Q: What are the target and the starting binder?

A: The target is a helix-hairpin-helix domain-containing protein from Thiomicrorhabdus: MNKSYDTLQSVPGIGPKISQKLHRLGIHHPQDLCGQDPQNLYDSYQKLVGHPVDRCLLYVFRCAVYYCETAEPEAERLKWWFWKDQRETESNPN

The binder is a nanobody, with this starting sequence: EVQLVESGGGLVQAGGSLRLSCVASGISLAGNLSAWYRQPPGNERDWVATISRYGTSYADSVKGRFTVSRDNAKNTLYLQMNSLEPEDTATYYCWDLKNSIWGQGTLVTVSS

Numbering is sequential along each chain rather than by an antibody scheme. All structures and binding changes here are computed predictions, not measurements.

Q: Where does the nanobody sit?

A: It covers the target's helix ending at Leu25, the stretch from Gly26 to Gln36, and the helix running through Asn40, Ser44 and Leu48. The binder's framework takes part alongside its CDR loops: Tyr37 hydrogen-bonds to the target's backbone, and Glu44 forms a salt bridge with the target's Arg24.

Q: Is L33G/T50D/Y54E predicted to harm or help the complex?

A: To harm it greatly. In the starting binder, Leu33 of CDR1 rests on the target's Gly26, Ile27 and Asp32. In CDR2, Thr50 hydrogen-bonds to the target's Gly26 backbone and Tyr54 to its Gln31. The variant has no reliable placement. Lost packing or new negative charge near the target's Asp32 could be responsible.

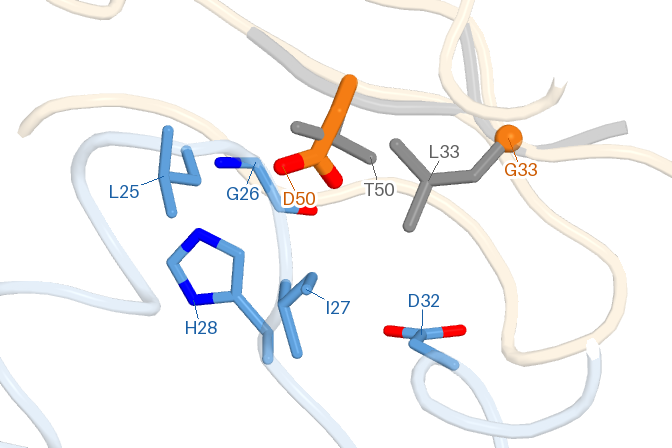
T50D and L33G, laid onto the earlier pose, with old side chains gray, new ones orange and the target's Gly26, Ile27 and Asp32 blue. Dashes in these pictures mark polar contacts in a single prediction; the text counts only contacts that most of the models share.

Q: If we swap in L33I alone, does the modelled hold on the target change?

A: Yes, it weakens, and the pose becomes uncertain. Isoleucine is as greasy as leucine but branches nearer the backbone, so shape probably matters against the target's Gly26 and Ile27. The starting design stays.

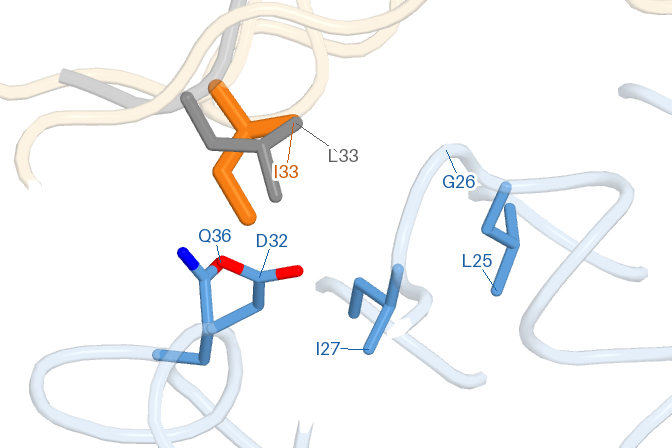
L33I beside the target's Gly26, Ile27 and Asp32.

Q: True or false: N32H/Y54I would cost some predicted binding.

A: False; predicted binding improves, and this becomes the best design so far. The binder's position 32, in CDR1, has no steady contact either way. Ile54 still packs on the target's Gln31 but gives up tyrosine's hydrogen bond and its contact with His29. In CDR3, the binder's Ser100 gains a backbone hydrogen bond to the target's Lys47. Neither change can take sole credit.

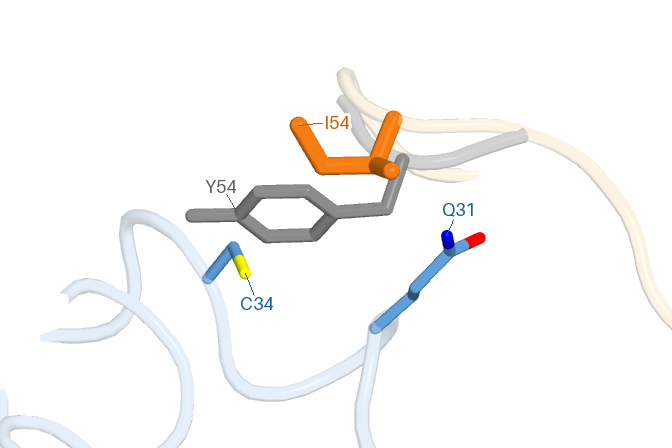
Y54I near the target's Gln31 and Cys34, with the old binder laid onto the new pose.

Q: Is adding S34L/I54L expected to make it bind worse?

A: No, better, so both changes carry forward. The binder's Leu54 reaches the target's Cys34 as well as Gln31, perhaps a snugger nonpolar fit. Position 34 in CDR1 has no steady contact before or after, though it may contribute indirectly.

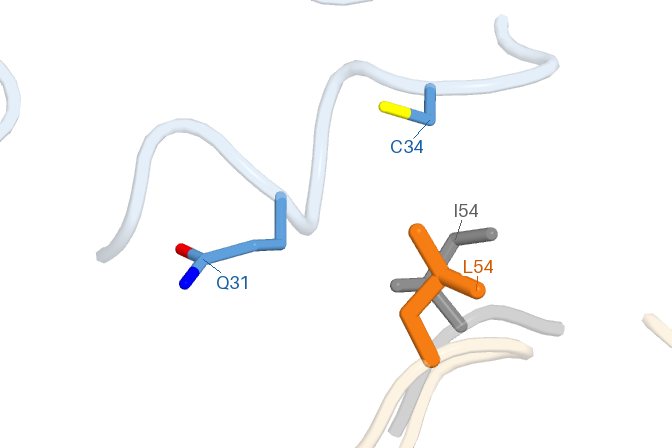
I54L beside the target's Gln31 and Cys34.

Q: Does L33F/L54T/L97S look harmful or helpful in the prediction?

A: Very harmful, with no dependable pose. Three of the binder's packing leucines go at once, including Leu97 in CDR3, which lies on the target's Leu25, Ile27 and Leu41. Serine would cover that greasy patch poorly, and phenylalanine may crowd position 33, but their effects can't be separated.

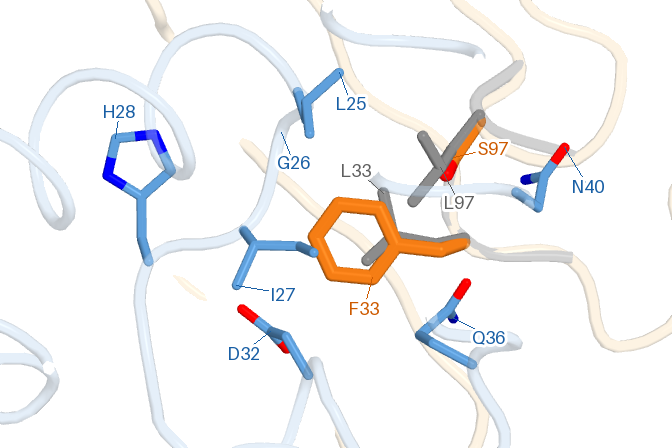
L33F and L97S, laid onto the earlier pose, near the target's Leu25, Gly26 and Ile27.

Q: With S28T/L54Y/S100R swapped in, is the predicted grip any different?

A: Yes, far weaker, and the binder finds no convincing position. Its Ser28 in CDR1 has no steady contact to lose, and Tyr54 restores the starting residue. Its Ser100, however, hydrogen-bonds to the target's Ser44 and Lys47, and a long, positive arginine may fit badly beside that lysine.

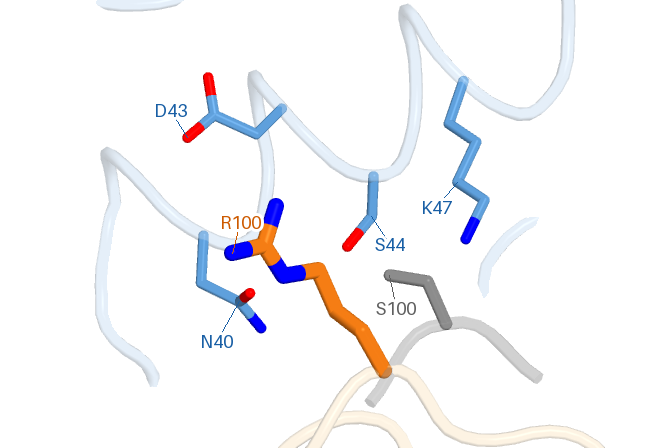
S100R among the target's Asn40, Asp43, Ser44 and Lys47.

Q: True or false: L34N would lower the computed binding.

A: False; computed binding rises, giving a new best design so far. Neither residue at the binder's position 34 steadily touches the target, so contacts don't explain it. An effect on the neighboring Leu33 is one possibility.

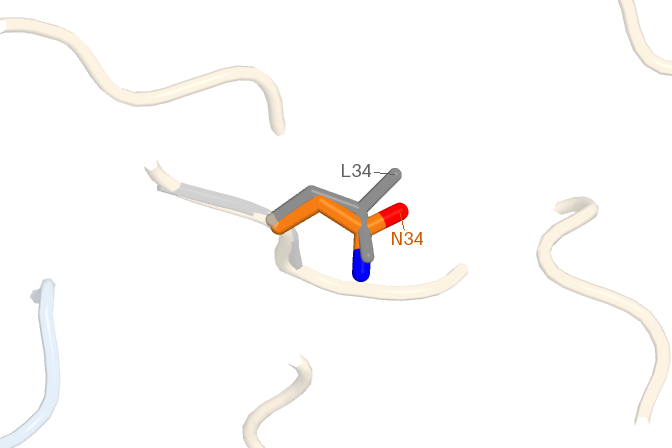
L34N, with no target residue close enough to be drawn.

Q: Is R53K predicted to bind worse?

A: No, about equally, and it isn't kept. In CDR2, the binder's Arg53 only grazes the target's Gly35, and lysine grazes Cys34 instead. Elsewhere, the binder's Trp95 loses contact with the target's Leu48, and its Ser100 loses the backbone bond to Lys47, at little apparent cost. This peripheral position seems to accept either positive side chain.

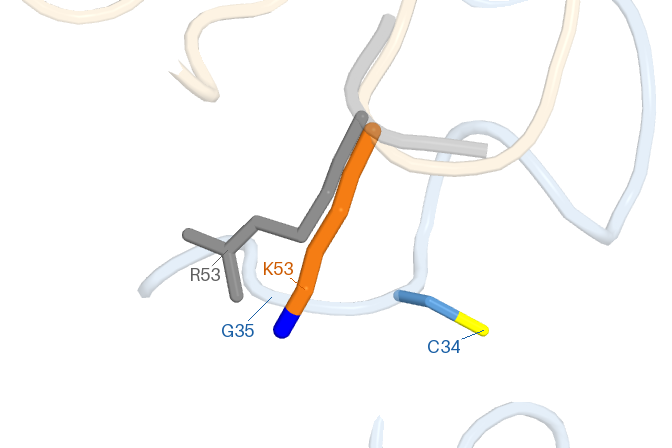
R53K near the target's Cys34 and Gly35.

Q: Should we expect harm or help from S57R/K98T?

A: Severe harm. In CDR2, the binder's Ser57 packs on the target's His29, and arginine adds hydrogen bonds to His29 and Gln31. But in CDR3, Thr98 lacks Lys98's backbone bond to the target's Asn40, and the binder's Leu33 and Ser52 both leave the target's Asp32. Those losses may outweigh the new bonds.

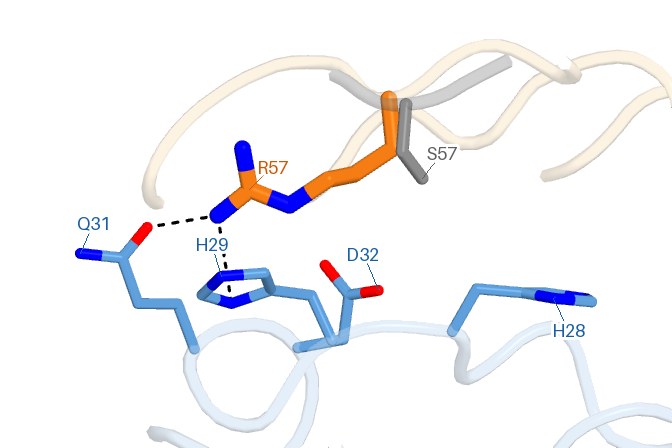
S57R beside the target's His29, Gln31 and Asp32.

Q: If we swap in L54I/S57R, does the modelled binder hold on any differently?

A: Yes, much less well. Its position 54 trades the target's Cys34 for Gln31, while Arg57 only packs on His29, as serine does. The binder's Ser52 and Trp95 also lose contact with the target's Asp32 and Leu48, respectively. The arginine seems to bring bulk without finding a charged partner.

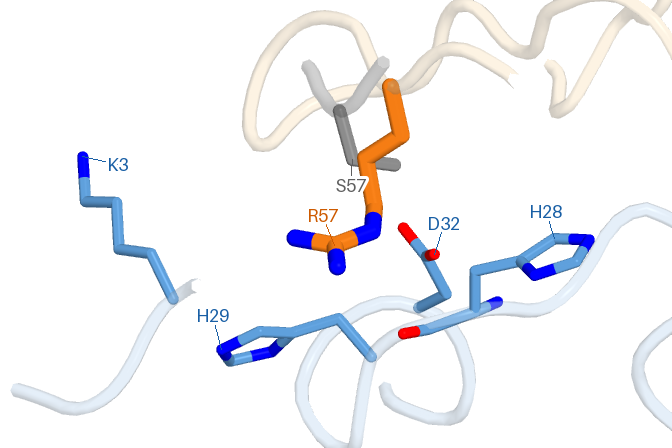
S57R near the target's His28, His29 and Asp32.

Q: True or false: L54I by itself would cost predicted binding.

A: True, and the predicted loss is large. The binder's Ile54 leaves the target's Cys34 for His29, Gln31 and Asp32, while its Ser52 again loses Asp32. In this setting, isoleucine may unsettle how CDR2 sits, despite touching more residues.

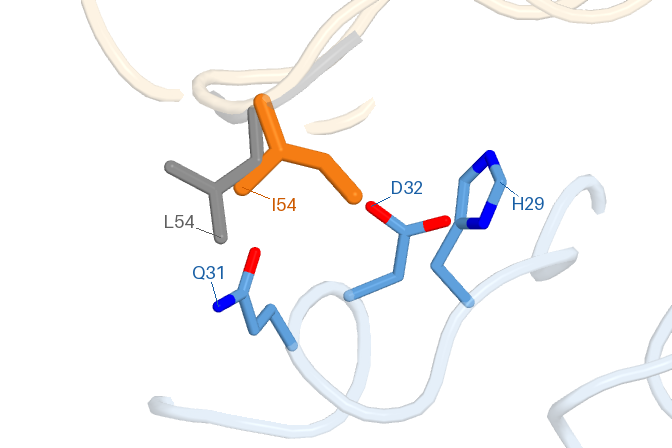
L54I by the target's His29, Gln31 and Asp32, with the old binder laid onto the new pose.

Q: Is N34L/S57R/K98T expected to bind worse?

A: Yes, far worse. The binder's position 34 still has no steady contact. Arg57 hydrogen-bonds to the target's His29, and Thr98 to its Gln36 and Asn40. But the pose shifts: the binder's Leu33 moves off the target's Gly26, and its Tyr37 exchanges backbone bonds to the target's His23 and Gly26 for one to Leu25. Undoing the favorable L34N may contribute, though S57R/K98T fares badly without that too.

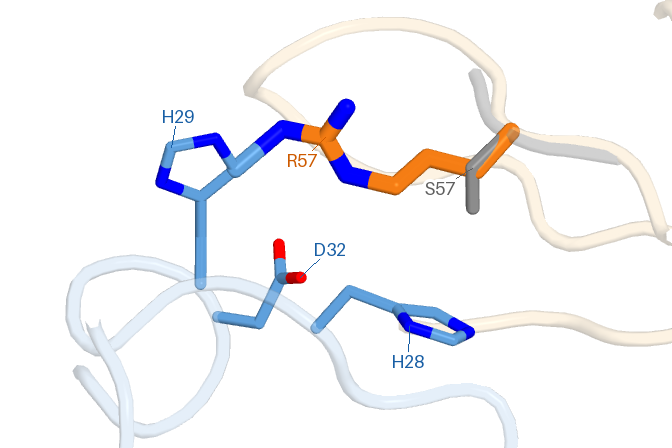
S57R near the target's His28, His29 and Asp32, with the old binder laid onto the new pose.

Q: Is L54I/S57R/W95A harmful or helpful to the predicted complex?

A: Helpful, and it becomes the best design so far. In CDR3, the binder's Trp95 packs on the target's Leu25 and Leu48 and hydrogen-bonds to the Leu25 backbone, while alanine makes no steady contact. The pose shifts, and the binder's Tyr37 takes up those interactions. Its Ile54 packs on the target's His29, Gln31 and Asp32, and Arg57 now forms a salt bridge with Asp32.

Since L54I/S57R alone fares so poorly, W95A makes the difference in this combination. Removing the bulky ring plausibly lets the binder settle where arginine can pair with the acid.

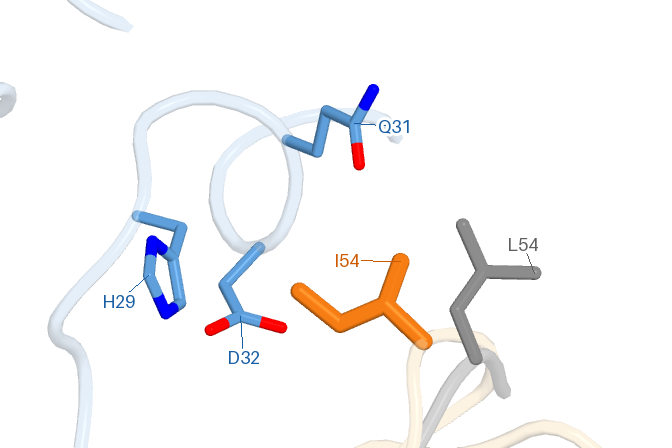
L54I against the target's His29, Gln31 and Asp32, with the old binder laid onto the new pose.

Q: Does swapping in L97T/S100N alter the predicted hold?

A: Yes, it drops sharply. The binder's Thr97 hydrogen-bonds to the target's Gln36 but gives up leucine's packing on Leu25 and Ile27. Asn100 keeps the bond to the target's Ser44 but loses those to Lys47. The binder's Lys98 and Trp102 lose hydrogen bonds too. The new polar contact seems poor compensation.

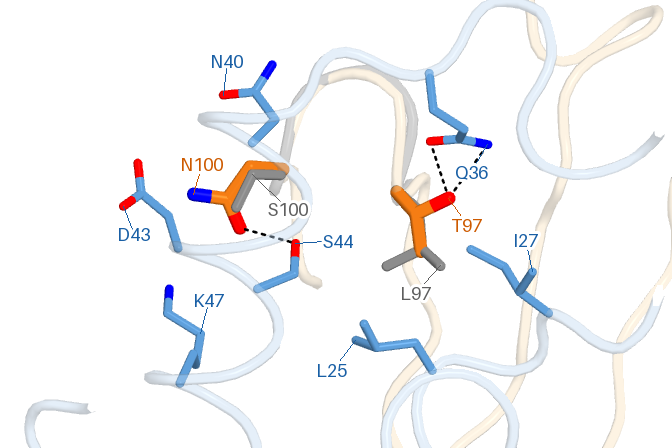
S100N and L97T near the target's Leu25, Ile27, Gln36, Ser44 and Lys47.

Q: True or false: L33Y/R57K would cost some modelled binding.

A: True, a great deal in the model, and no clear pose emerges. Tyrosine may be too bulky where the binder's Leu33 meets the target's Ile27 and Asp32. Lysine keeps the charge at 57 but lacks arginine's flat tip, which may suit the target's His28 and His29.

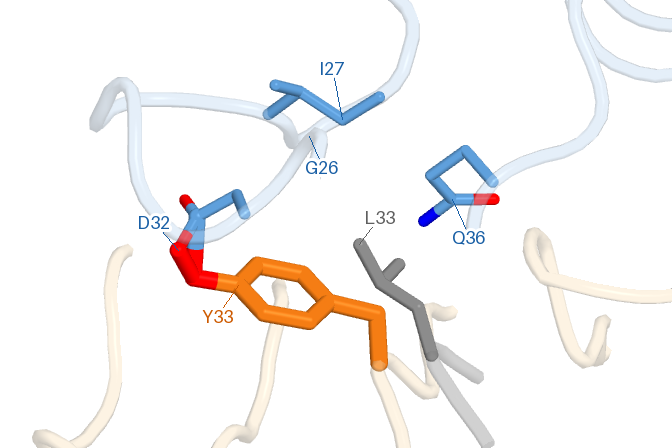
L33Y beside the target's Gly26, Ile27 and Asp32.

Q: Is I54L/R57H/L97F predicted to bind worse?

A: Yes, much worse, with no trustworthy placement. Histidine is shorter than arginine and mostly uncharged, so it is unlikely to preserve the salt bridge to the target's Asp32. Phenylalanine may crowd the target's Leu25 and Ile27, and leucine at the binder's position 54 may not suit the shifted pose.

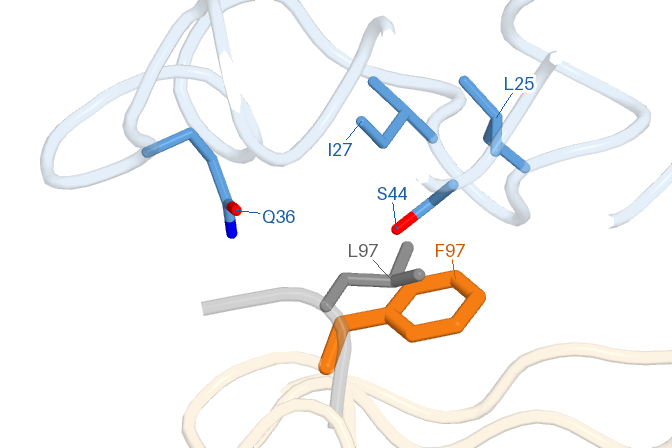
L97F near the target's Leu25, Ile27 and Gln36.

Q: Is I54S/R57S/L97F computed to harm or help?

A: To harm, heavily, and again the pose is unresolved. The binder's serines would offer little packing around the target's His29 and no salt bridge to Asp32. L97F appears in both this design and the previous one, but each also replaces Ile54 and Arg57, so its own effect is unknown.

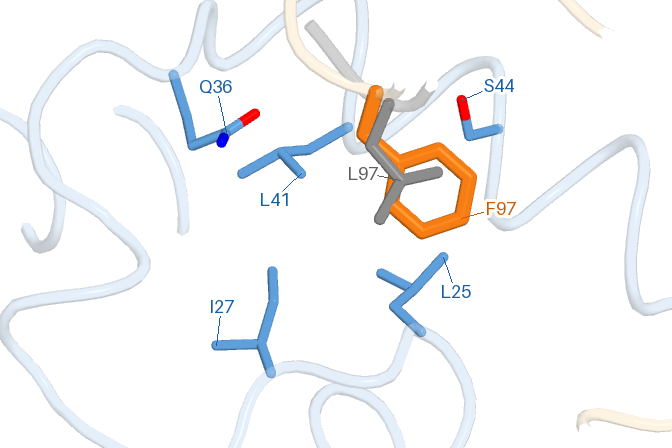
L97F near the target's Leu25, Ile27 and Leu41.

Q: Which design comes out best overall?

A: The one carrying N32H/S34N/Y54I/S57R/W95A relative to the start. It is predicted to bind far better, with a confidently modelled interface: EVQLVESGGGLVQAGGSLRLSCVASGISLAGHLNAWYRQPPGNERDWVATISRIGTRYADSVKGRFTVSRDNAKNTLYLQMNSLEPEDTATYYCADLKNSIWGQGTLVTVSS

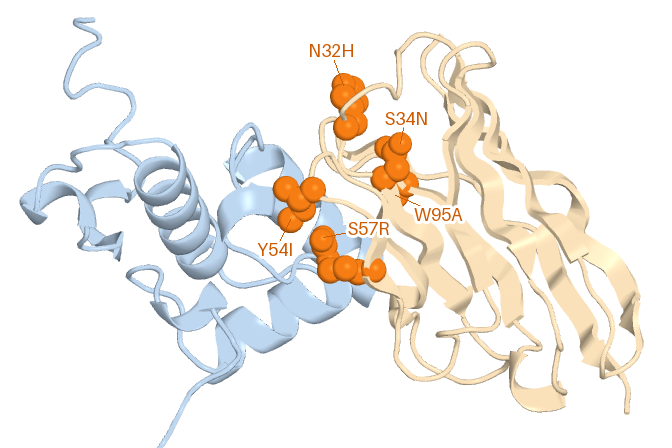
The final complex, with the target pale blue, the binder pale orange and side chains that differ from the start as orange spheres.

Q: So what does this target want from a binder?

A: The predictions favor leucines at the binder's positions 33 and 97, both against the target's Ile27, and a small, polar Ser100 bonding to the target's Ser44 and Lys47. The binder's Tyr37, Glu44, Arg45, Trp47 and Trp102 supply framework contacts, though no design varies them.

In CDR2, they favor a branched, nonpolar residue at 54 and an arginine at 57 that reaches the target's Asp32. Ile54 with Arg57 pays off only alongside a small Ala95; with Trp95 and Asn34 in place, leucine at 54 does better. Asparagine beats leucine at 34 without steady target contact.

They argue against altering Leu33, even to isoleucine. More tentatively, since those changes come in groups, they argue against replacing Leu97 or Lys98, or enlarging Ser100. Extra hydrogen bonds are no guarantee of better predicted binding when packing is lost elsewhere.